Sequential mutation of a 94-residue minibinder against a 4'-phosphopantetheinyl transferase

The target is the 4'-phosphopantetheinyl transferase from Pseudoscardovia radai, and the sequence used here may be one domain of it.

Target sequence: MGHDVVDVPAFAEQLAMPGTRFAARAFAPVELRQCEERAARAGDGTAVHLAARWAGKEAVLKAWSEALGPGEAPYTIDDFPWRDVRIVEDARHRPRVMLTPAVEARLPFPIRWHVSLSHDGAVASAFVVAERLA

Starting minibinder, the first reference: SKELEKFAKKKGFSKELVKSFKELLALIENGDATVDDIAELIKKLAKKNGLSLKEFVELFEEFFGFVKGKMENLSLVYFLTARWHKAKVEIEKQ

In silico complex, binder last:
């Protein structure tokens, strides 16, 4: 399993910092759009929802690394496919982990992903369980 | 390195200011450094360069964004920004 916590003000600063292109490098277009839509419904800023998704991606990395054991990971931290490890809403607006086919193919066995996101005050958090299916 | 020199020339950063920015970045990257250590260095370097804290912070943020834009490890990018943010908050408390 994996857990991560993100400081929302710090994350908002990272999103706004010129020259980094962080949002485009970290998030797929569907994630950006869904976070914009959620911010509009909630009447708050997009940054808190993106921070929760970022916490989700970090938690997936931790759960992924734990599920694979002490062997070599298919990615280094420098080439981890952040945009292709997506936290997207289903039809009921519940967050789901979605791997692109290329990333899914790198798994040594089928995994069912479970994710929970929360935010309160200046903090966003995520909890991820990797359930091995075989 | 060459890209950094070109960026610094374009922004009009003196060699002394760039040296100060590199020193600050190295401390931010240092896992043993406290937020207080970083905040104190910001104050010292602003004074050394004849800048207000506000001016120094604004210019450093241009440098910081450029450097982070070249980094591949996005988890590290966020980590550095979180430490920078906390150091700025600490300065405002003082």
């Amino acid at each position: 399993m994996g857990h991560d916590v993100v400081d929302v003000p710090a994350f908002a600063e990272q999103l706004a910092m010129p020259g980094t292109r962080f949002a485009a490098r970290a998030f797929a277009p569907v994630e950006l759009r869904q976070c914009e839509e959620r911010a509009a419904r909630a009447g708050d800023g997009t940054a808190v929802h993106l921070a929760a998704r970022w916490a989700g991606k970090e938690a997936v990395l931790k759960a992924w690394s734990e599920a694979l054991g002490p062997g070599e990971a298919p990615y280094t931290i420098d080439d981890f496919p952040w945009r292709d490890v997506r936290i997207v809403e289903d039809a009921r607006h519940r967050p789901r982990v979605m791997l692109t086919p290329a990333v899914e193919a790198r798994l040594p066995f089928p995994i069912r992903w479970h994710v929970s996101l929360s935010h309160d005050g200046a903090v966003a958090s995520a909890f991820v369980v990797a359930e091995r299916l075989a | 390195s060459k890209e950094l020199e070109k960026f610094a020339k374009k922004k009009g950063f003196s060699k002394e200011l760039v040296k100060s920015f590199k020193e600050l970045l190295a401390l931010i990257e240092n896992g043993d450094a406290t937020v207080d250590d970083i905040a104190e260095l910001i104050k010292k370097l602003a004074k050394k360069n004849g800048l207000s804290l506000k001016e120094f912070v604004e210019l450093f943020e241009e440098f910081f964004g450029f450097v982070k834009g070249k980094m591949e490890n996005l988890s590290l990018v966020y980590f550095l920004t979180a430490r920078w943010h906390k150091a700025k908050v600490e300065i405002e408390k003082q």

Every structure and every outcome below is a structure prediction model's view of the interface, not a laboratory result.

Trial 1 combines K68L + L74D. With these mutations introduced, the predicted affinity of the binder for the target falls sharply, and the starting design remains the reference. In that design, K68 on helix 4 hydrogen-bonds to the target's Q14 and packs against M17 and T20, while L74 at the start of helix 5 packs against the target's F22, R25, A26 and W82. The double mutant has no reliably modelled pose, so its new contacts cannot be read. A plausible reason is that D74 sets a charged carboxylate among largely nonpolar target residues, but L68 also gives up a polar group, and the two effects are not separated.

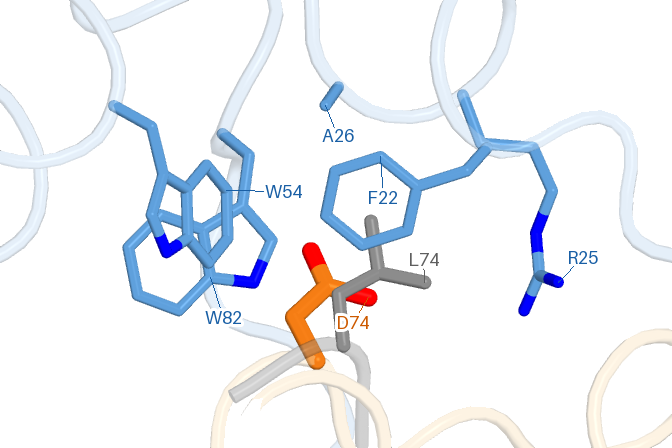
Close-up of L74D, with the variant laid onto the earlier design's pose; the old side chain is gray, the new one orange, and the target's F22, R25, A26, W54 and W82 are blue. In every panel, a dashed line is a polar contact in that particular model; only those that persist from model to model count as bonds in the text.

Trial 2 returns to position 74 with L74P + A82K. It is this pair that is being evaluated, and the resulting binder is predicted to be a tighter binder of the target than the reference. It becomes the new reference. P74 keeps the contacts of L74 with the target's F22, R25, A26 and W82 and adds W54. On the outer part of helix 5, A82 makes only slight contact with the target's A10, whereas K82 packs against it. Elsewhere, N73 gains a hydrogen bond to W82 and S75 packs on W54, while F64 loses its packing on M17 and W84 its hydrogen bond to E13. Proline is compact and nonpolar, which probably suits this aromatic-rich patch, though the share owed to K82 is unknown.

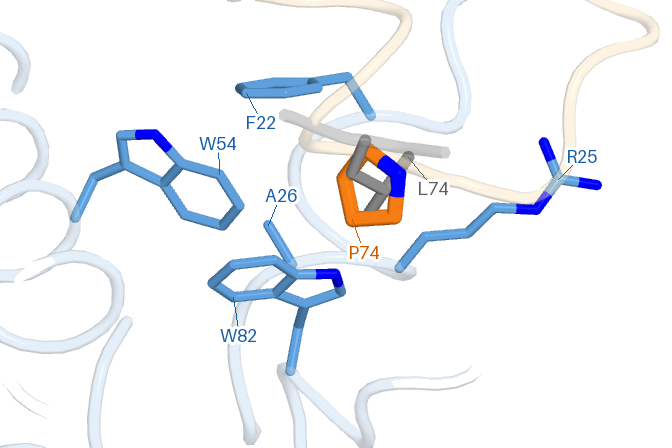
Close-up of L74P, with the target's F22, R25, A26, W54 and W82.

Trial 3 joins two nearby changes. Entry — E72R + P74A, binder against the target: a large predicted regression from the reference, which is retained. In the reference, E72 lies in the loop before helix 5 and only grazes the target's R25, while P74 packs against F22, R25, A26, W54 and W82. The model does not settle on a trustworthy pose for the mutant. Arginine at position 72 would bring a second positive charge towards R25, and alanine at position 74 offers less nonpolar surface than proline. Either could contribute to the predicted loss, and the trial cannot apportion it.

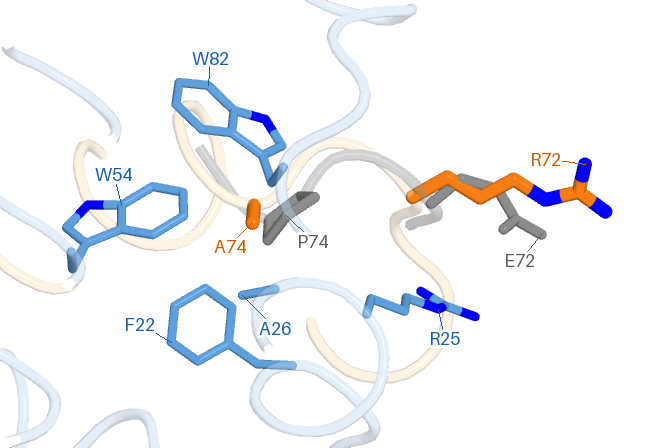
Close-up of P74A and E72R, with the target's F22, R25, A26, W54 and W82.

Trial 4 makes a single change on helix 4. The annotation for K68Q is affinity-enhancing, by prediction, and the mutation is carried into the new reference. K68 hydrogen-bonds to the target's Q14 and packs on M17. Q68 keeps the bond to Q14, adds one to T20, packs on T20, and makes a backbone hydrogen bond to R25. Both E61 and F64 now pack on M17, although S75 loses its hydrogen bond to E58 and Y78 its packing on V6. The likely advantage is that a neutral amide can hydrogen-bond with both polar neighbours, Q14 and T20, without burying lysine's charge.

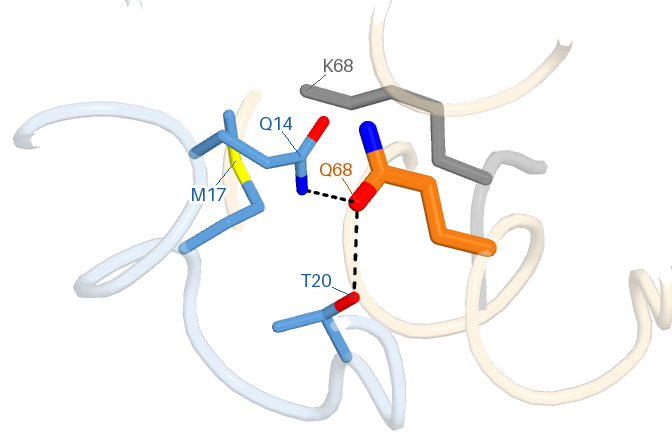
Close-up of K68Q, with the target's Q14, M17 and T20.

Trial 5 pairs a helix 4 change with one on helix 5. Our calculations indicate that F66I + H85R disfavors complex formation with the target, so the reference is unchanged. Position 66 lies at the margin, where phenylalanine and isoleucine alike make only slight contact with the target's P18. H85 packs on P9, A10 and E13 and hydrogen-bonds to E13; R85 keeps that packing and forms a salt bridge with E13. The only listed loss is the packing of the binder's E61 on M17. These contacts do not account for the predicted decline: a salt bridge appears, yet the design as a whole fares worse.

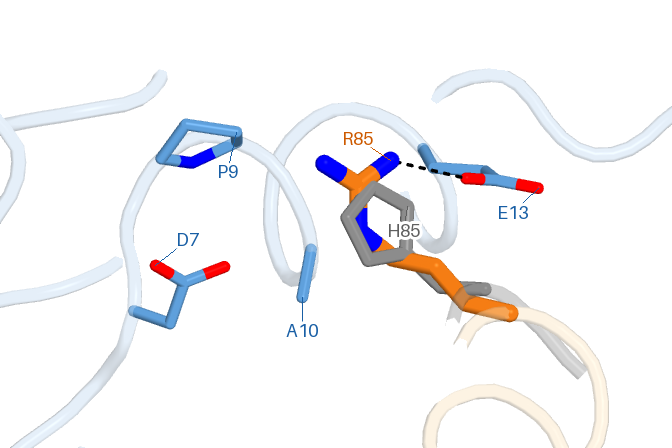
Close-up of H85R, with the target's D7, P9, A10 and E13.

Trial 6 stays on helix 4. Re: E61A + G69N on this binder — it is predicted to bind the target more tightly, and both mutations enter the reference. E61 packs on the target's M17 but sits close to E13, an acid facing an acid. A61 removes that charge and packs on P18 instead. G69 has only its backbone hydrogen bond to R25; N69 retains this, adds a side-chain hydrogen bond to the backbone of G19, and packs on R21. Q68 loses its packing on T20, and H85 its packing on E13. Relief of like-charge repulsion and the new asparagine contacts are both reasonable explanations, and the trial does not divide the credit.

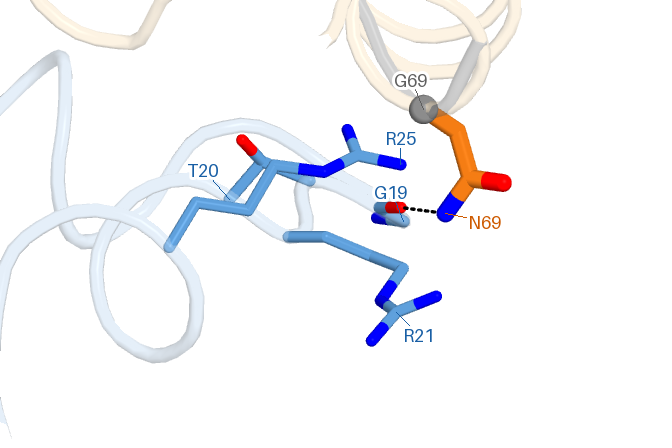
Close-up of G69N, with the target's G19, T20, R21 and R25.

Trial 7 tests one residue. With E62I introduced, the predicted affinity of the binder for the target holds about steady, and the reference is kept. E62 on helix 4 grazes the target's P18, and I62 does the same, with no other contact listed as changing. A side chain with so little contact probably has little influence, whether it is charged or greasy.

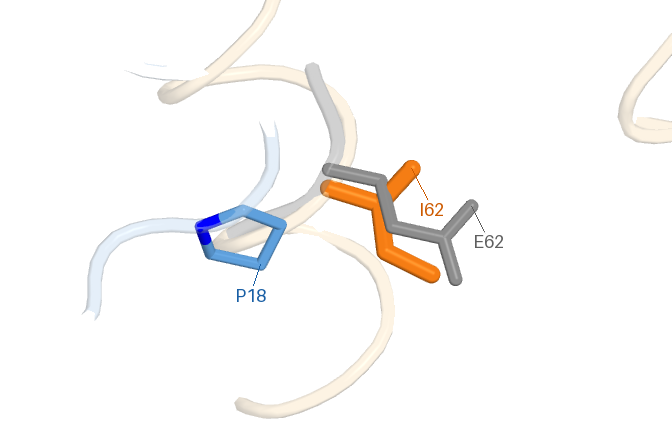
Close-up of E62I, with the target's P18.

Trial 8 goes back to the junction between the loop and helix 5. It is N73F + P74E that is being evaluated, and the resulting binder is predicted to be a far looser binder of the target than the reference, which stands. N73 makes light contact with the target's I77, D78 and W82, and P74 packs against F22, R25, A26, W54 and W82. No dependable arrangement emerges for the mutant. Although R25 is nearby, E74 would place a charge against the aromatic F22, W54 and W82, which is a likely cost. The bulk of F73 may matter too, and the pair leaves this open.

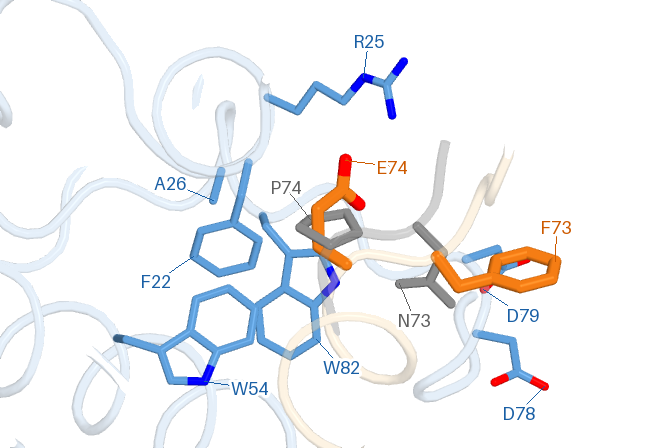
Close-up of P74E and N73F, with the target's F22, R25, A26, W54, D78, D79 and W82.

Trial 9 alters the residues on either side of that junction. Entry — E72F + S75R, binder against the target: about no change from the reference by prediction, so neither mutation is kept. E72 now forms a salt bridge with the target's R25, which F72 replaces with packing on the same residue. S75 packs on W54 and W82 and hydrogen-bonds to E58; R75 retains the packing, reaches I77, and forms a salt bridge with E58. One salt bridge disappears as another forms, so the two changes may offset each other.

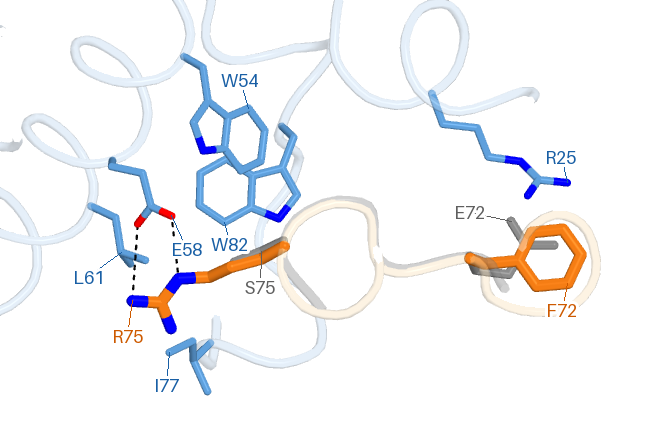
Close-up of S75R and E72F, with the target's R25, W54, E58, L61, I77 and W82.

Trial 10 changes two helix 4 positions facing the target's M17 to R25 stretch. The annotation for G65N + N69D is strongly affinity-reducing, again by prediction, and the reference stays. G65 lies lightly against M17, P18, G19 and T20, and N65 gains a side-chain hydrogen bond to the backbone of P18. D69 keeps the backbone hydrogen bond to R25 but loses both the bond to the backbone of G19 and the packing on R21. Nearby, Q68 loses its bonds to T20 and R25, and A61 its packing on P18. The single new bond probably does not repay this wider loss of polar contacts, whichever mutation causes it.

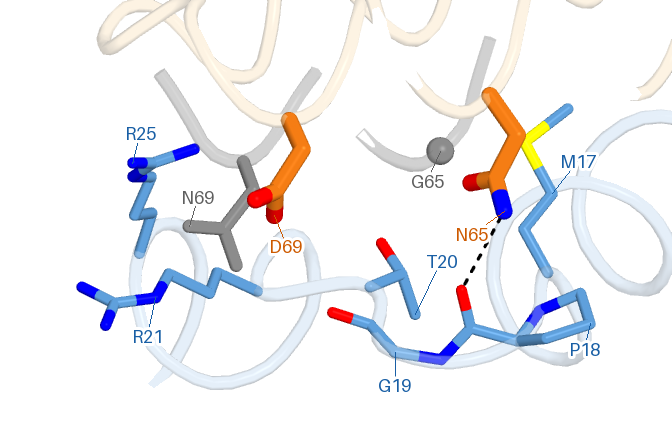
Close-up of N69D and G65N, with the target's M17, P18, G19, T20, R21 and R25.

Trial 11 returns to position 68 alone. Our calculations indicate that Q68M strongly disfavors complex formation with the target, and the reference does not move. Q68 hydrogen-bonds to Q14 and T20 and makes a backbone hydrogen bond to R25; M68 has none of these and packs on M17 instead. Y78 gains packing on V6 and a hydrogen bond to the backbone of D7, but A61 and N69 lose their packing on P18 and R21. Methionine is of similar size but cannot replace the amide's hydrogen bonds, which probably explains much of the predicted drop.

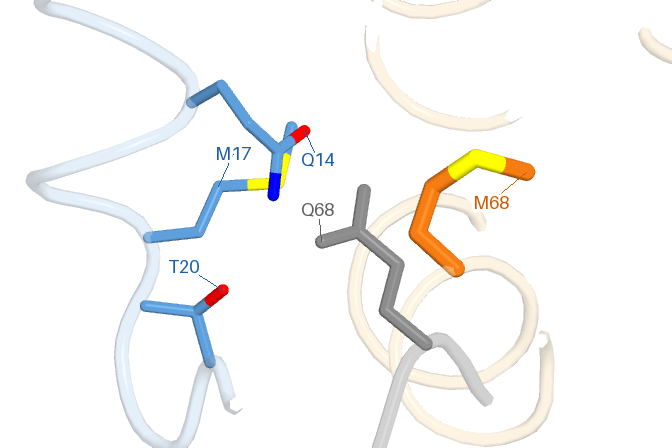
Close-up of Q68M, with the target's Q14, M17 and T20.

Trial 12 places a large aromatic at position 65. Re: G65W + N69S on this binder — it is predicted to bind the target far more loosely, and the reference is retained. W65 packs on the target's M17 and P18, where G65 makes only light contact. S69 merely grazes R25, losing the contacts of N69 with G19 and R21 as well as the backbone bond to R25. Q68 again loses its bonds to T20 and R25. The added nonpolar packing seems not to compensate for the lost polar contacts, though the trial does not show which mutation is responsible.

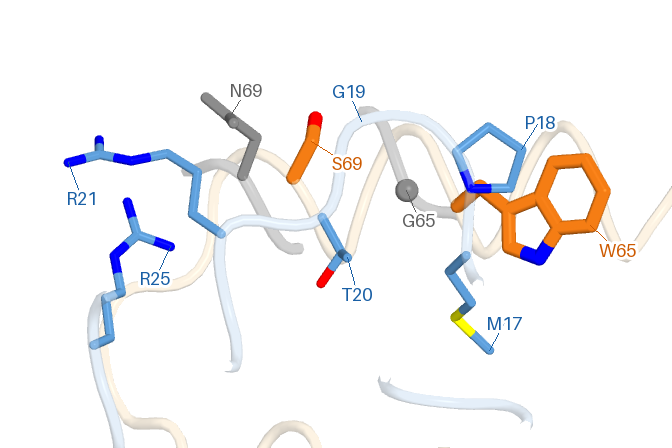
Close-up of G65W and N69S, with the target's M17, P18, G19, T20, R21 and R25.

Trial 13 makes the smallest side-chain addition at the same position. With G65A introduced, the predicted affinity of the binder for the target falls, and the reference keeps its glycine. A65 packs on M17, N73 gains a hydrogen bond to W82, and Y78 gains contacts with V6 and D7. Against these, A61 loses its packing on P18, and Q68 its bonds to T20 and R25. Here the mutation stands alone, which suggests that even one methyl group is unwelcome where the helix passes close to the target.

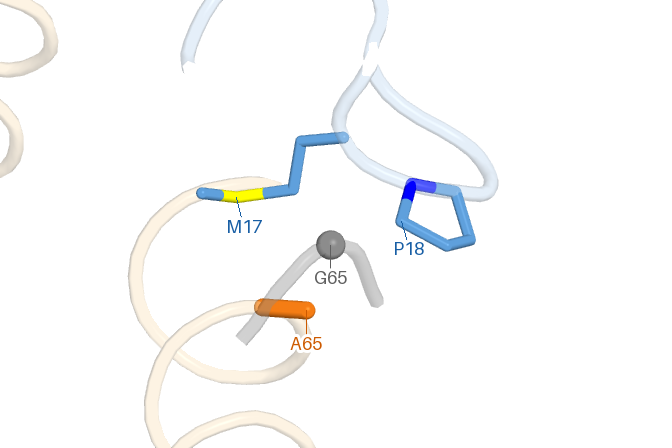
Close-up of G65A, with the target's M17 and P18.

Trial 14 examines two helix 5 positions. It is S75R + W84F that is being evaluated, and the resulting binder is predicted to be about as tight a binder of the target as the reference, which remains in place. R75 exchanges the hydrogen bond of S75 to E58 for a salt bridge, and packs on I77 as well as W54 and W82. W84 hydrogen-bonds to E13, whereas F84, which has no polar group to do so, only grazes it. A gain at one position may balance a loss at the other.

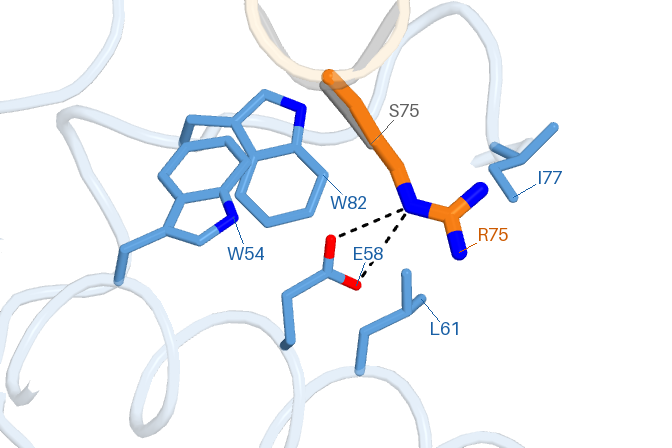
Close-up of S75R, with the target's W54, E58, L61, I77 and W82.

Trial 15 trims two side chains. Entry — E72D + V77A, binder against the target: about no change from the reference by prediction, so the reference stands. D72 retains the salt bridge with R25 and also packs on it. V77 lies lightly against Q14 and F22, and A77 still grazes Q14. Y78 gains contacts with V6 and D7, while Q68 loses its bonds to T20 and R25, and M71 its backbone bond to R25. Preserving the negative charge beside R25 may help, but the contacts do not fully explain why those losses carry no predicted penalty.

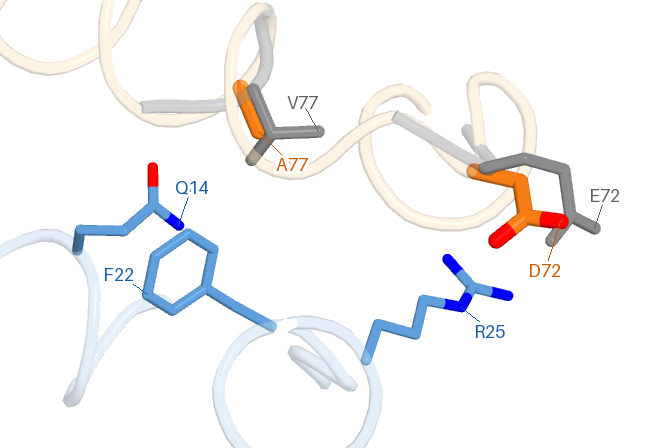
Close-up of E72D and V77A, with the target's Q14, F22 and R25.

Trial 16 combines F64L + N73M. The annotation for this pair is affinity-reducing, by prediction, and neither mutation is adopted. F64 packs on the target's M17, but L64 scarcely meets it. N73 has light contacts with I77, D78 and W82, and M73 packs on D78 and D79. A61 loses its packing on P18, and Q68 its bonds to T20 and R25. The smaller, non-aromatic leucine probably covers M17 less well, though M73 may share in the decline.

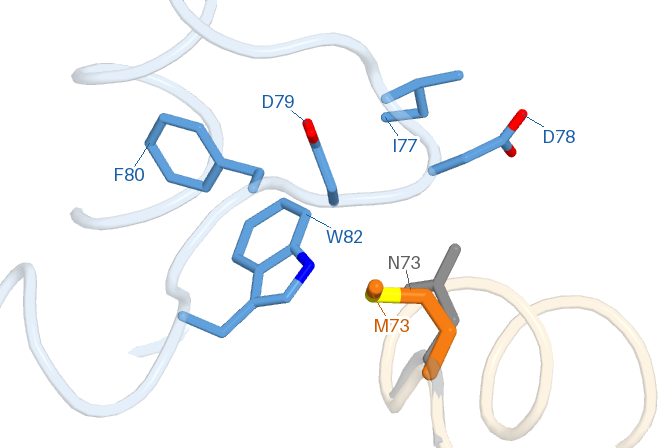
Close-up of N73M, with the target's I77, D78, D79, F80 and W82.

The best design overall is therefore the one reached in trial 6, carrying E61A, K68Q, G69N, L74P and A82K. It is predicted to bind far better than the starting design.

Final sequence: SKELEKFAKKKGFSKELVKSFKELLALIENGDATVDDIAELIKKLAKKNGLSLKEFVELFAEFFGFVQNKMENPSLVYFLTKRWHKAKVEIEKQ

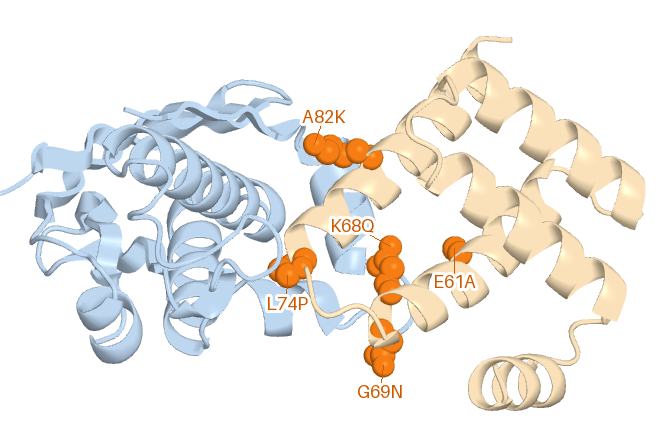
The whole final complex, with the target pale blue, the binder pale orange, and the side chains that differ from the start shown as orange spheres.

Taken together, the predictions favor a binder that meets this target with two kinds of surface. At position 74, facing F22, R25, A26, W54 and W82, they favor a compact nonpolar residue, with proline ahead of leucine; aspartate, glutamate and alanine all accompany large losses, though always beside another mutation. At position 68, they favor glutamine, which bonds to Q14 and T20; lysine does less well, and methionine much worse. Position 65 favors glycine, since alanine alone is unfavorable and larger residues fare no better in their pairs. Asparagine at 69 and a small uncharged residue at 61 look favorable, but arrived together. Phenylalanine at 64 seems useful against M17, with similar doubt.

Near R25, position 72 accepts glutamate or aspartate, and perhaps phenylalanine, while arginine is best avoided. Position 75 can apparently hold serine or arginine beside E58. Around E13, K88 supplies a salt bridge and H85 a hydrogen bond, and extra negative charge is a poor prospect; yet the arginine trial at 85 warns that a new salt bridge does not guarantee a better prediction. Position 62 matters little.